Substitutions in a minibinder against a Nitrobacteraceae response regulator

The target, a two-component response regulator from Nitrobacteraceae: MPGNMLSKGEVFVIDTDAASREQLSAALQQSAYDVICFADGASLLSEARARMPACVLLEMPPDRSALDVLRRLREENCMAPVLVTSANGSIAMAVDAIKSGAADFIEKPFRTRDVVNRIDAAIDEFGQPNSNRQRWLPGCEPLTAREGDVLEHLAVGLTNKEIARRMHLSARTVEGYRASILKKAGARNVTDLLRRIFGQGSPTQM

The starting binder, 80 residues long: SAEDLFEAFMRNEEFRELFRRQGGSRIEEYIRLFRRALRGGDNPAAFRALRRFIRFLRRSGFSEFERHIILDFIDDLVDQ

Folding the sequences together gives this model.
């Protein structure tokens, strides 16, 4: 059966409330999206490795486990926009979601039409050419959320051990992120990296 | 701290020029409105300001890393 338009893509959805899932699915399908609902983050992550959704809609439970799913999606190079919803949202939680790579944060209760409009907007923004998004460093692969966190700590002078303690990671894991950041930036070491990013204290300014 | 890192970013001449071109005064305005809403305990206003700010950041030319640093500064304001 032909729709009156081609599919706008698949939206992957996690929401623990069956009524919410049904209402969102119906509204998204009316807007020409295919909807795939998942019971948990593990099944969503597994499917995202096999195929790219147009958008992901994640409910944030009280234990904040949706942040882990979001970070895993970014680490596994799923570049689809992710919108996070929450019934118990706080300003701090919303900021954390965005820092982890979410495209938007939506507090419950919401109107399903509003969510669909935000999904449309997120997909449109993600698909547009943006000549300025290459400004991190020309030709450089973007940093993951965790790489960004590590770089922040490197910039204020923390050692790998101190970073590991603050992020609840092993020192070996921090070393891995550091190496990845240097590789992506084409930098020889952290001093070189920070000079390229900040331009401070470099004799090459002359 | 996130404030220290943001100040380090603002000392970078190339980043300051980029920040200026991307409407840096609007970012400062959003930060001021957000801080005022937080101090006044007006959570709906704080959510509205945050949402507008996030939308602005996504449409700007800031890199993912630059956005992260700016959001860390906002996160520090929430913790105050």
């Amino acid at each position: 059966m032909p729709g009156n338009m081609l599919s706008k893509g698949e939206v992957f959805v996690i929401d623990t409330d069956a009524a919410s899932r049904e209402q969102l699915s119906a509204a998204l399908q009316q807007s020409a999206y295919d909807v795939i609902c998942f019971a948990d983050g593990a099944s969503l992550l597994s499917e995202a490795r096999a195929r790219m959704p147009a958008c992901v809609l994640l409910e944030m439970p009280p234990d904040r486990s949706a942040l882990d799913v979001l970070r895993r999606l970014r680490e596994e190079n799923c570049m689809a926009p992710v919108l996070v919803t929450s019934a118990n949202g706080s300003i701090a939680m919303a900021v954390d979601a965005i820092k982890s790579g979410a495209a938007d944060f939506i507090e419950k209760p919401f109107r399903t039409r509003d969510v669909v409009n935000r999904i449309d907007a997120a997909i449109d923004e993600f698909g547009q050419p943006n000549s300025n998004r290459q400004r991190w460093l020309p030709g450089c692969e973007p940093l993951t959320a965790r790489e960004g966190d590590v770089l922040e700590h490197l910039a204020v002078g923390l050692t790998n051990k101190e970073i590991a303690r603050r992020m609840h990671l092993s020192a070996r894991t921090v070393e891995g992120y550091r190496a990845s950041i240097l590789k992506k930036a084409g930098a020889r070491n952290v001093t070189d990296l920070l000079r390229r990013i900040f331009g401070q204290g470099s004799p090459t300014q002359m | 701290s996130a404030e220290d890192l943001f100040e380090a970013f603002m000392r970078n001449e190339e980043f300051r020029e980029l920040f200026r071109r991307q409407g840096g005064s609007r970012i400062e305005e959003y930060i001021r409105l957000f801080r005022r809403a937080l101090r006044g305990g007006d959570n709906p206003a704080a959510f509205r300001a945050l949402r507008r700010f996030i939308r602005f950041l996504r449409r700007s030319g800031f890199s993912e890393f630059e956005r992260h640093i700016i959001l860390d500064f906002i996160d520090d304001l929430v913790d105050q």

In the starting model, binder helices 4 and 5 lie against a target helix carrying Ile91, Val95, Ile98 and Lys99, and reach the neighboring strand at Phe105. Binder helix 1 and the beginning of helix 5 meet a second patch, which includes target Trp136, Glu152, Ile197 and Phe198. All structures and binding outcomes here are computed, and none is measured. Each candidate is made from the current lead and compared with it.

1. R51K is disfavored by the calculation. Binder Arg51, in helix 4, packs against target Arg118 despite their like charges, and with lysine there is no reliable pose. Arginine's flat guanidinium group can stack on another arginine in a way that lysine's amine cannot, which may be why keeping the charge is not enough.

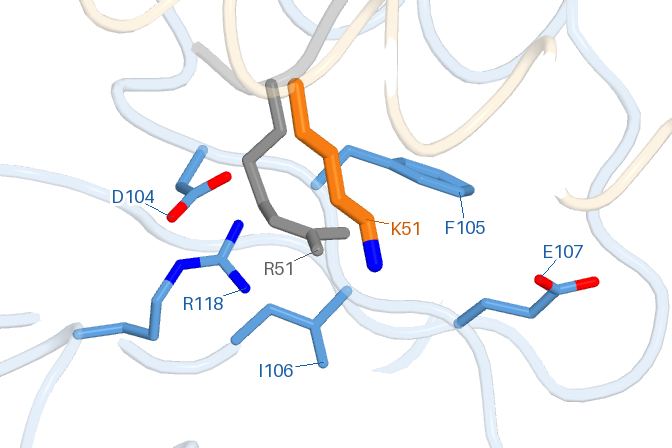
R51K near target Asp104, Glu107 and Arg118, with the old side chain in gray, the new one in orange and target residues in blue. Dashes in these pictures mark polar contacts in a single prediction; the description keeps to bonds found in a majority of the models.

2. E64F is expected to hurt. Binder Glu64, early in helix 5, only grazes target Pro142 and Leu143, yet the phenylalanine version cannot be placed with confidence. Such faint contacts do not explain the result.

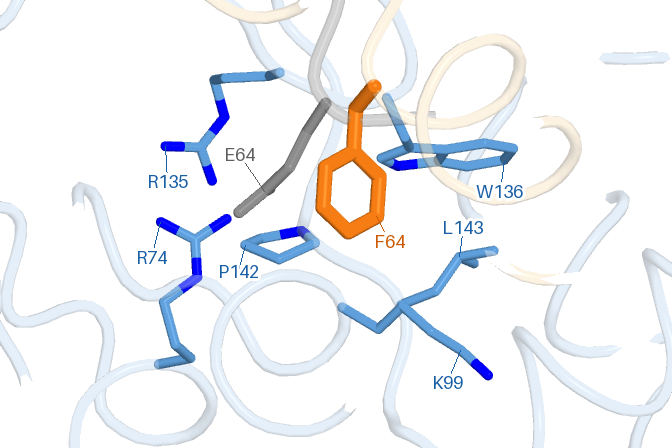
E64F with target Trp136, Pro142 and Leu143.

3. The calculation favors I54T, which becomes the current lead. This helix 4 position packs on target Ile98 both before and after. Elsewhere, binder Phe47 and Leu50 gain contact with target Ala94, and binder Leu38 with target Ile91, while binder His68 and Ile69 lose their packing on target Lys99 and Glu152. Threonine is smaller but still branched, so it may let helix 4 settle closer to the target helix.

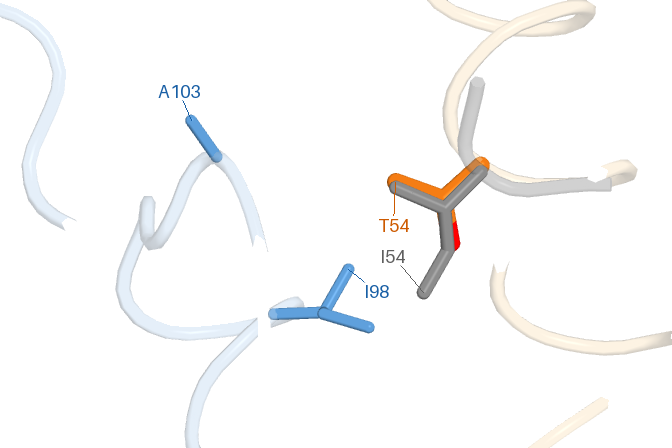
I54T beside target Ile98 and Ala103.

4. Together, F34M, F47N, R58Y and D72N are strongly disfavored, and no dependable pose remains. In the lead, binder Phe34 touches target Ile91, and binder Phe47 spreads across target Ser90, Ile91, Ala94, Phe105 and Glu107. Binder Arg58 hydrogen-bonds to the backbone of target Ala103, and binder Asp72 pairs with target Lys99. Replacing the well-packed Phe47 ring with a small polar group looks costly, but the four effects cannot be separated.

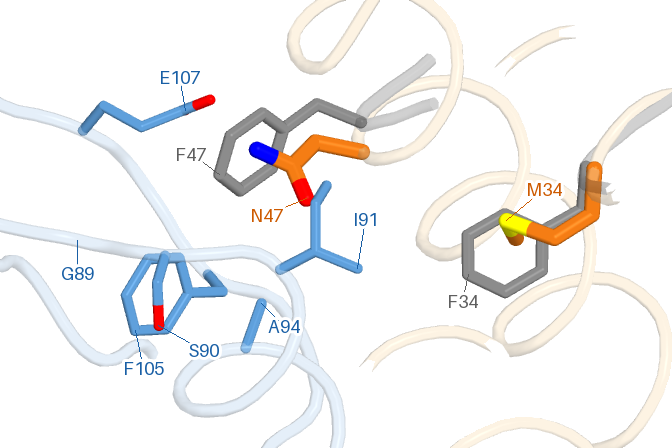
F47N and F34M laid onto the earlier design's pose, near target Ile91, Ala94 and Phe105.

5. L71Q alone is expected to hurt badly. Binder Leu71, in helix 5, rests on target Ile98 and Lys99, whereas the glutamine version has no convincing placement. Isoleucine and the stem of lysine offer a hydrocarbon surface, which probably suits a polar amide poorly.

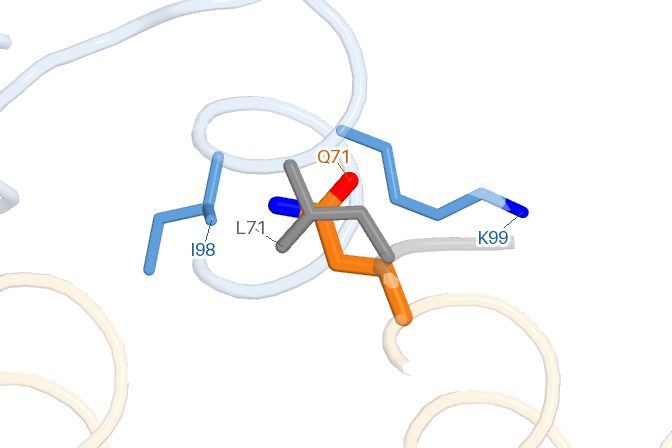
L71Q next to target Ile98 and Lys99.

6. D72I comes out disfavored. Binder Asp72 forms a salt bridge with target Lys99 but also sits near the like-charged target Glu152. Isoleucine can neither repel the one nor pair with the other, and the pose becomes uncertain. The bridge seems to be worth more than the repulsion costs.

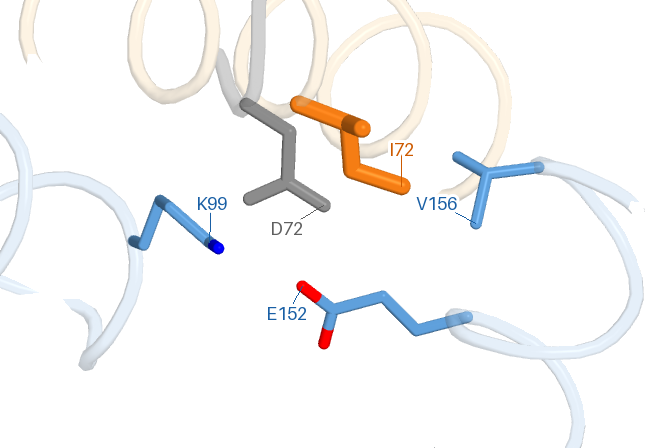
D72I with target Lys99 and Glu152.

7. S25E, A49T, L71Y and D75L are favored as a set and are carried forward in the current lead. Binder Tyr71 keeps the packing on target Ile98 and Lys99. Binder Asp75 had a salt bridge to Lys99 but lay close to target Asp96; Leu75 gives up both charge interactions and packs on target Ala92 and Val95. Binder His68 now packs on Lys99 again and hydrogen-bonds to its backbone. Binder Arg51 gains a salt bridge to target Asp104, while binder Arg59 loses one to target Glu125. Positions 25 and 49 have no lasting target contact, so better nonpolar coverage by 71 and 75 is a plausible explanation, though neither is tested alone.

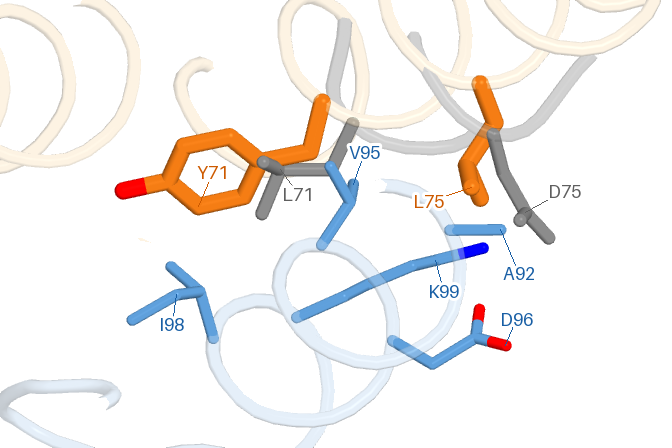
D75L and L71Y along target Ala92, Val95, Asp96, Ile98 and Lys99.

8. The calculation strongly disfavors L5Y, F34W, R51N and E64I, and finds no trustworthy pose. In the lead, binder Leu5 packs on target Glu152 and Val156, binder Phe34 on target Ile91, and binder Glu64 on target Gln134. Asparagine at 51 is too short and uncharged to reproduce the bridge to target Asp104. That fits candidate 1, although the larger rings at 5 and 34 could also contribute.

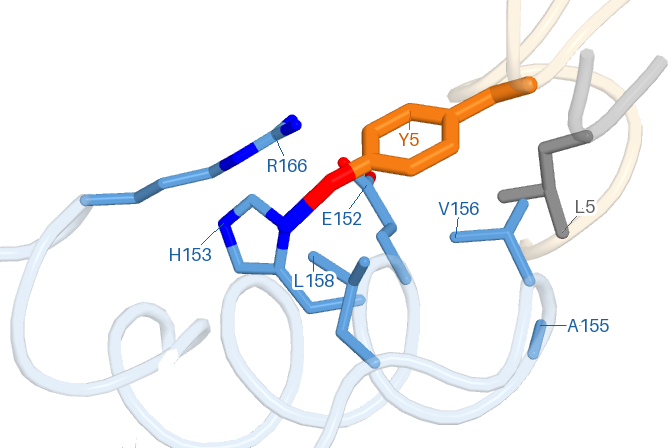
L5Y near target Glu152, Ala155 and Val156.

9. R11P, F34E, L38M and S63G are expected to hurt a great deal. The pose shifts, and binder Leu5 and Phe9 lose contacts with target Glu152, Ile197 and Phe198. Binder Gly63 lacks the serine's contact with target Trp136. Binder Met38 packs on target Ile91, but Glu34 hardly reaches it. A charge beside that hydrophobic residue may be costly, as may a proline in helix 1.

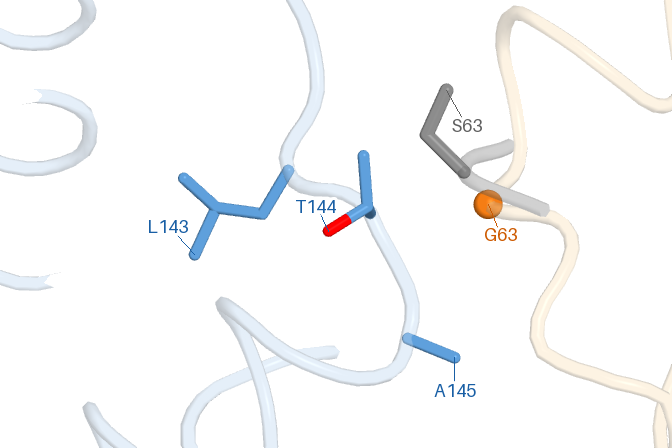
S63G with the old binder laid onto the new pose, near target Leu143, Thr144 and Ala145.

10. With R58K, E64D, L75S and V78L, the candidate is heavily disfavored. Binder Lys58 keeps the hydrogen bond to the target Ala103 backbone, but loses the arginine's salt bridge with target Glu125 and its packing on Ala103 and Phe126. Binder Ser75 only brushes target Val95 and Lys99, and binder Asp64 scarcely meets target Gln134. Binder Leu78 adds contact with target Ala92, which apparently cannot offset the losses.

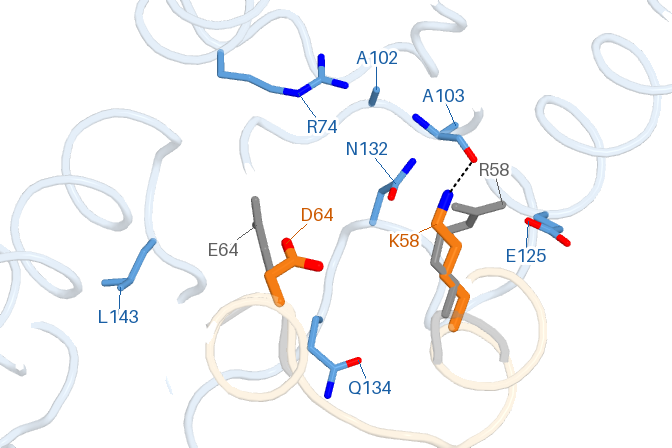
R58K and E64D with target Ala103, Glu125 and Gln134.

11. I69V is expected to hurt. Binder Ile69, in helix 5, packs on target Glu152, and the shorter valine makes no persistent contact. Binder Phe9 also loses target Ile197, so removing one methyl group may loosen the surrounding packing in this pose.

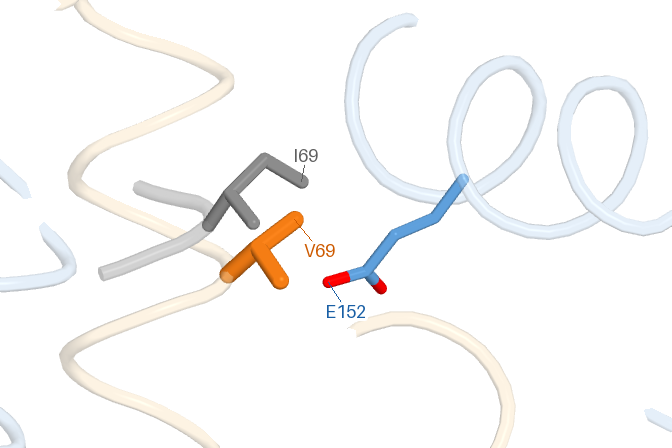
I69V beside target Glu152.

12. E64P is disfavored by the calculation. Binder Pro64 keeps the contact with target Gln134 and adds one with Trp136, so the contact pattern offers no clear reason. Proline's rigid backbone might alter the start of helix 5.

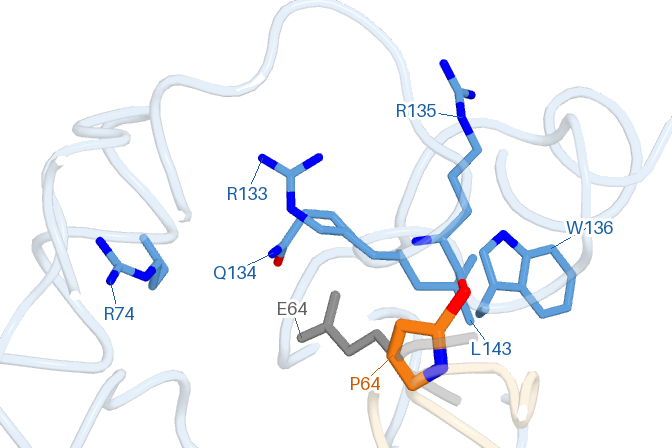
E64P near target Gln134 and Trp136.

13. F9W, N12M, S63N and E64I leave the prediction about level, so the current lead stays. Binder Asn63 adds a hydrogen bond to the target Trp136 backbone, and binder Phe65 gains target Ala155. Against that, binder Trp9 keeps target Phe198 but loses Ile197, binder Met12 loses the asparagine's hydrogen bond to the Phe198 backbone, and binder Ile64 only skims the target. The changes may cancel, or these contacts may count for little.

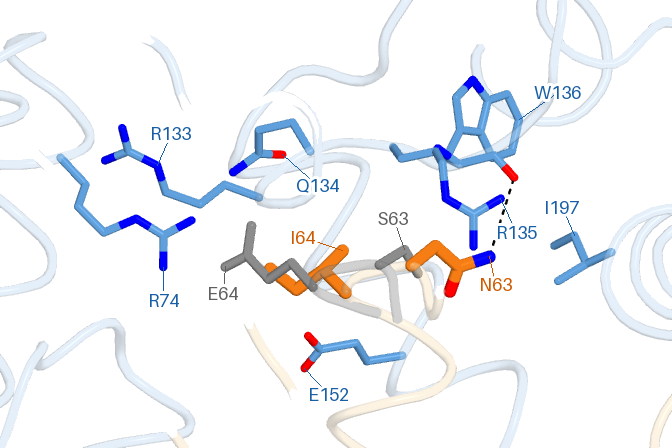
S63N and E64I with target Gln134, Arg135 and Trp136.

14. L5F, F34L, S63G and Y71K are expected to hurt severely, and the model gives no firm pose. They alter binder side chains that pack on target Glu152 and Val156, Ile91, Trp136, and Ile98 and Lys99, respectively. Lysine at 71 would bring a positive charge close to Lys99 in place of a ring. This agrees with candidate 5 but does not single out the cause.

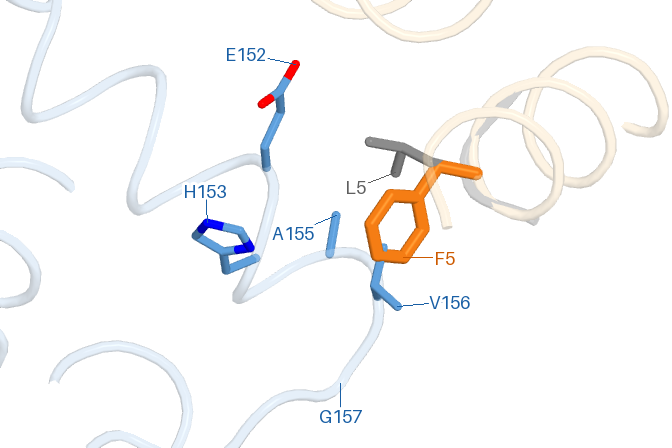
L5F laid onto the earlier design's pose, near target Glu152 and Val156.

15. The calculation disfavors E13P, E64V, R67Q and H68V. Binder Val68 has little contact with target Lys99 and cannot make the histidine's side-chain hydrogen bonds. Binder positions 64 and 67 slacken their hold on target Gln134, and position 13 stays off the interface. Although binder Leu50 gains target Ile98, losing the His68 bond to the Lys99 backbone is a likely cost.

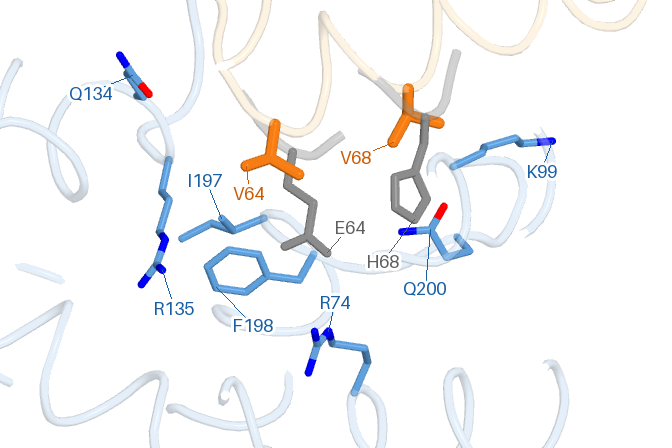
E64V and H68V with target Lys99, Gln134 and Arg135.

16. A2F, G40A, E64I and F65D are favored and give the new current lead. None of the four new side chains contacts the target consistently. Binder Phe65 had packed on target Leu151 and Ile197; that contact disappears, the pose shifts, and binder Leu5 and Phe9 lose target Glu152, Ile197 and Phe198. The contacts around target Ile91 to Lys99 persist. Perhaps giving up the second patch lets the binder sit better on the first, or alanine steadies helix 3. Candidate 9 loses the same helix 1 contacts and fares poorly, so that loss alone is no explanation.

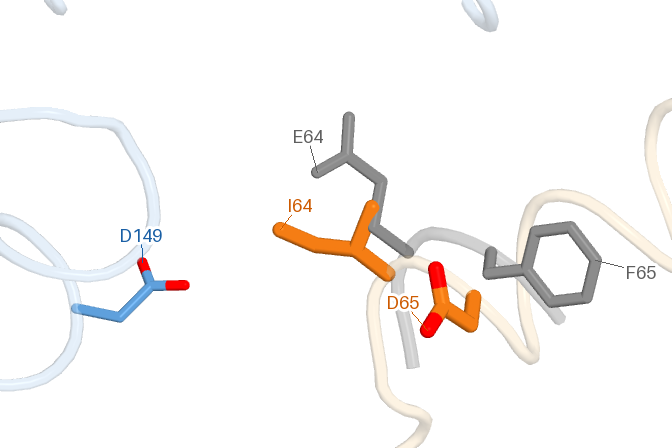
E64I and F65D with the old binder laid onto the new pose, near target Asp149.

Candidate 16 is the best overall, with a confidently modelled interface and a far better predicted outcome than the start. It carries A2F, S25E, G40A, A49T, I54T, E64I, F65D, L71Y and D75L.

Its sequence: SFEDLFEAFMRNEEFRELFRRQGGERIEEYIRLFRRALRAGDNPAAFRTLRRFTRFLRRSGFSIDERHIIYDFILDLVDQ

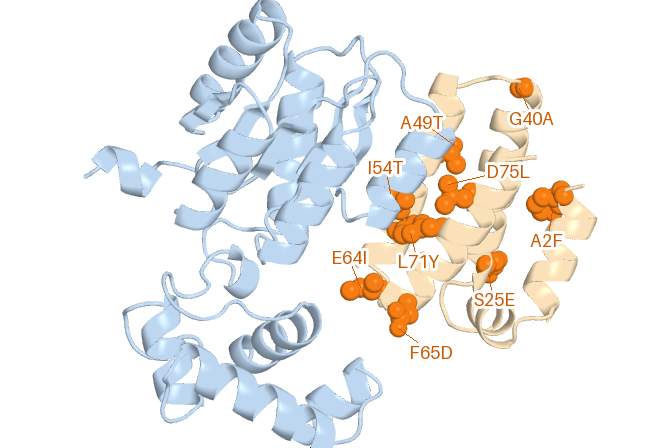
The final complex, with the target in pale blue, the binder in pale orange and side chains that differ from the start as orange spheres.

For this target, the predictions favor nonpolar coverage of the helix from Ile91 to Lys99. Binder Phe34, Ala46, Phe47 and Val78 surround target Ile91, with Phe47 also reaching target Phe105. Binder Leu50 and Leu75 cover target Val95, and a compact threonine at 54 is preferred to isoleucine against target Ile98. Position 71 suits leucine or tyrosine, which can pack on Ile98 and Lys99.

Around that core, the predictions favor specific polar partners: binder Asp72 for the charge of target Lys99, His68 for its backbone, Arg58 for target Glu125 and the Ala103 backbone, and Arg51 against target Arg118. They argue against glutamine at 71, isoleucine at 72 and lysine at 51. Less certainly, since the evidence comes from combined substitutions, avoid replacing Phe34, Phe47, Arg58 or His68, or putting a small polar residue at 75. The best predicted design does without the second patch around target Ile197 and Phe198.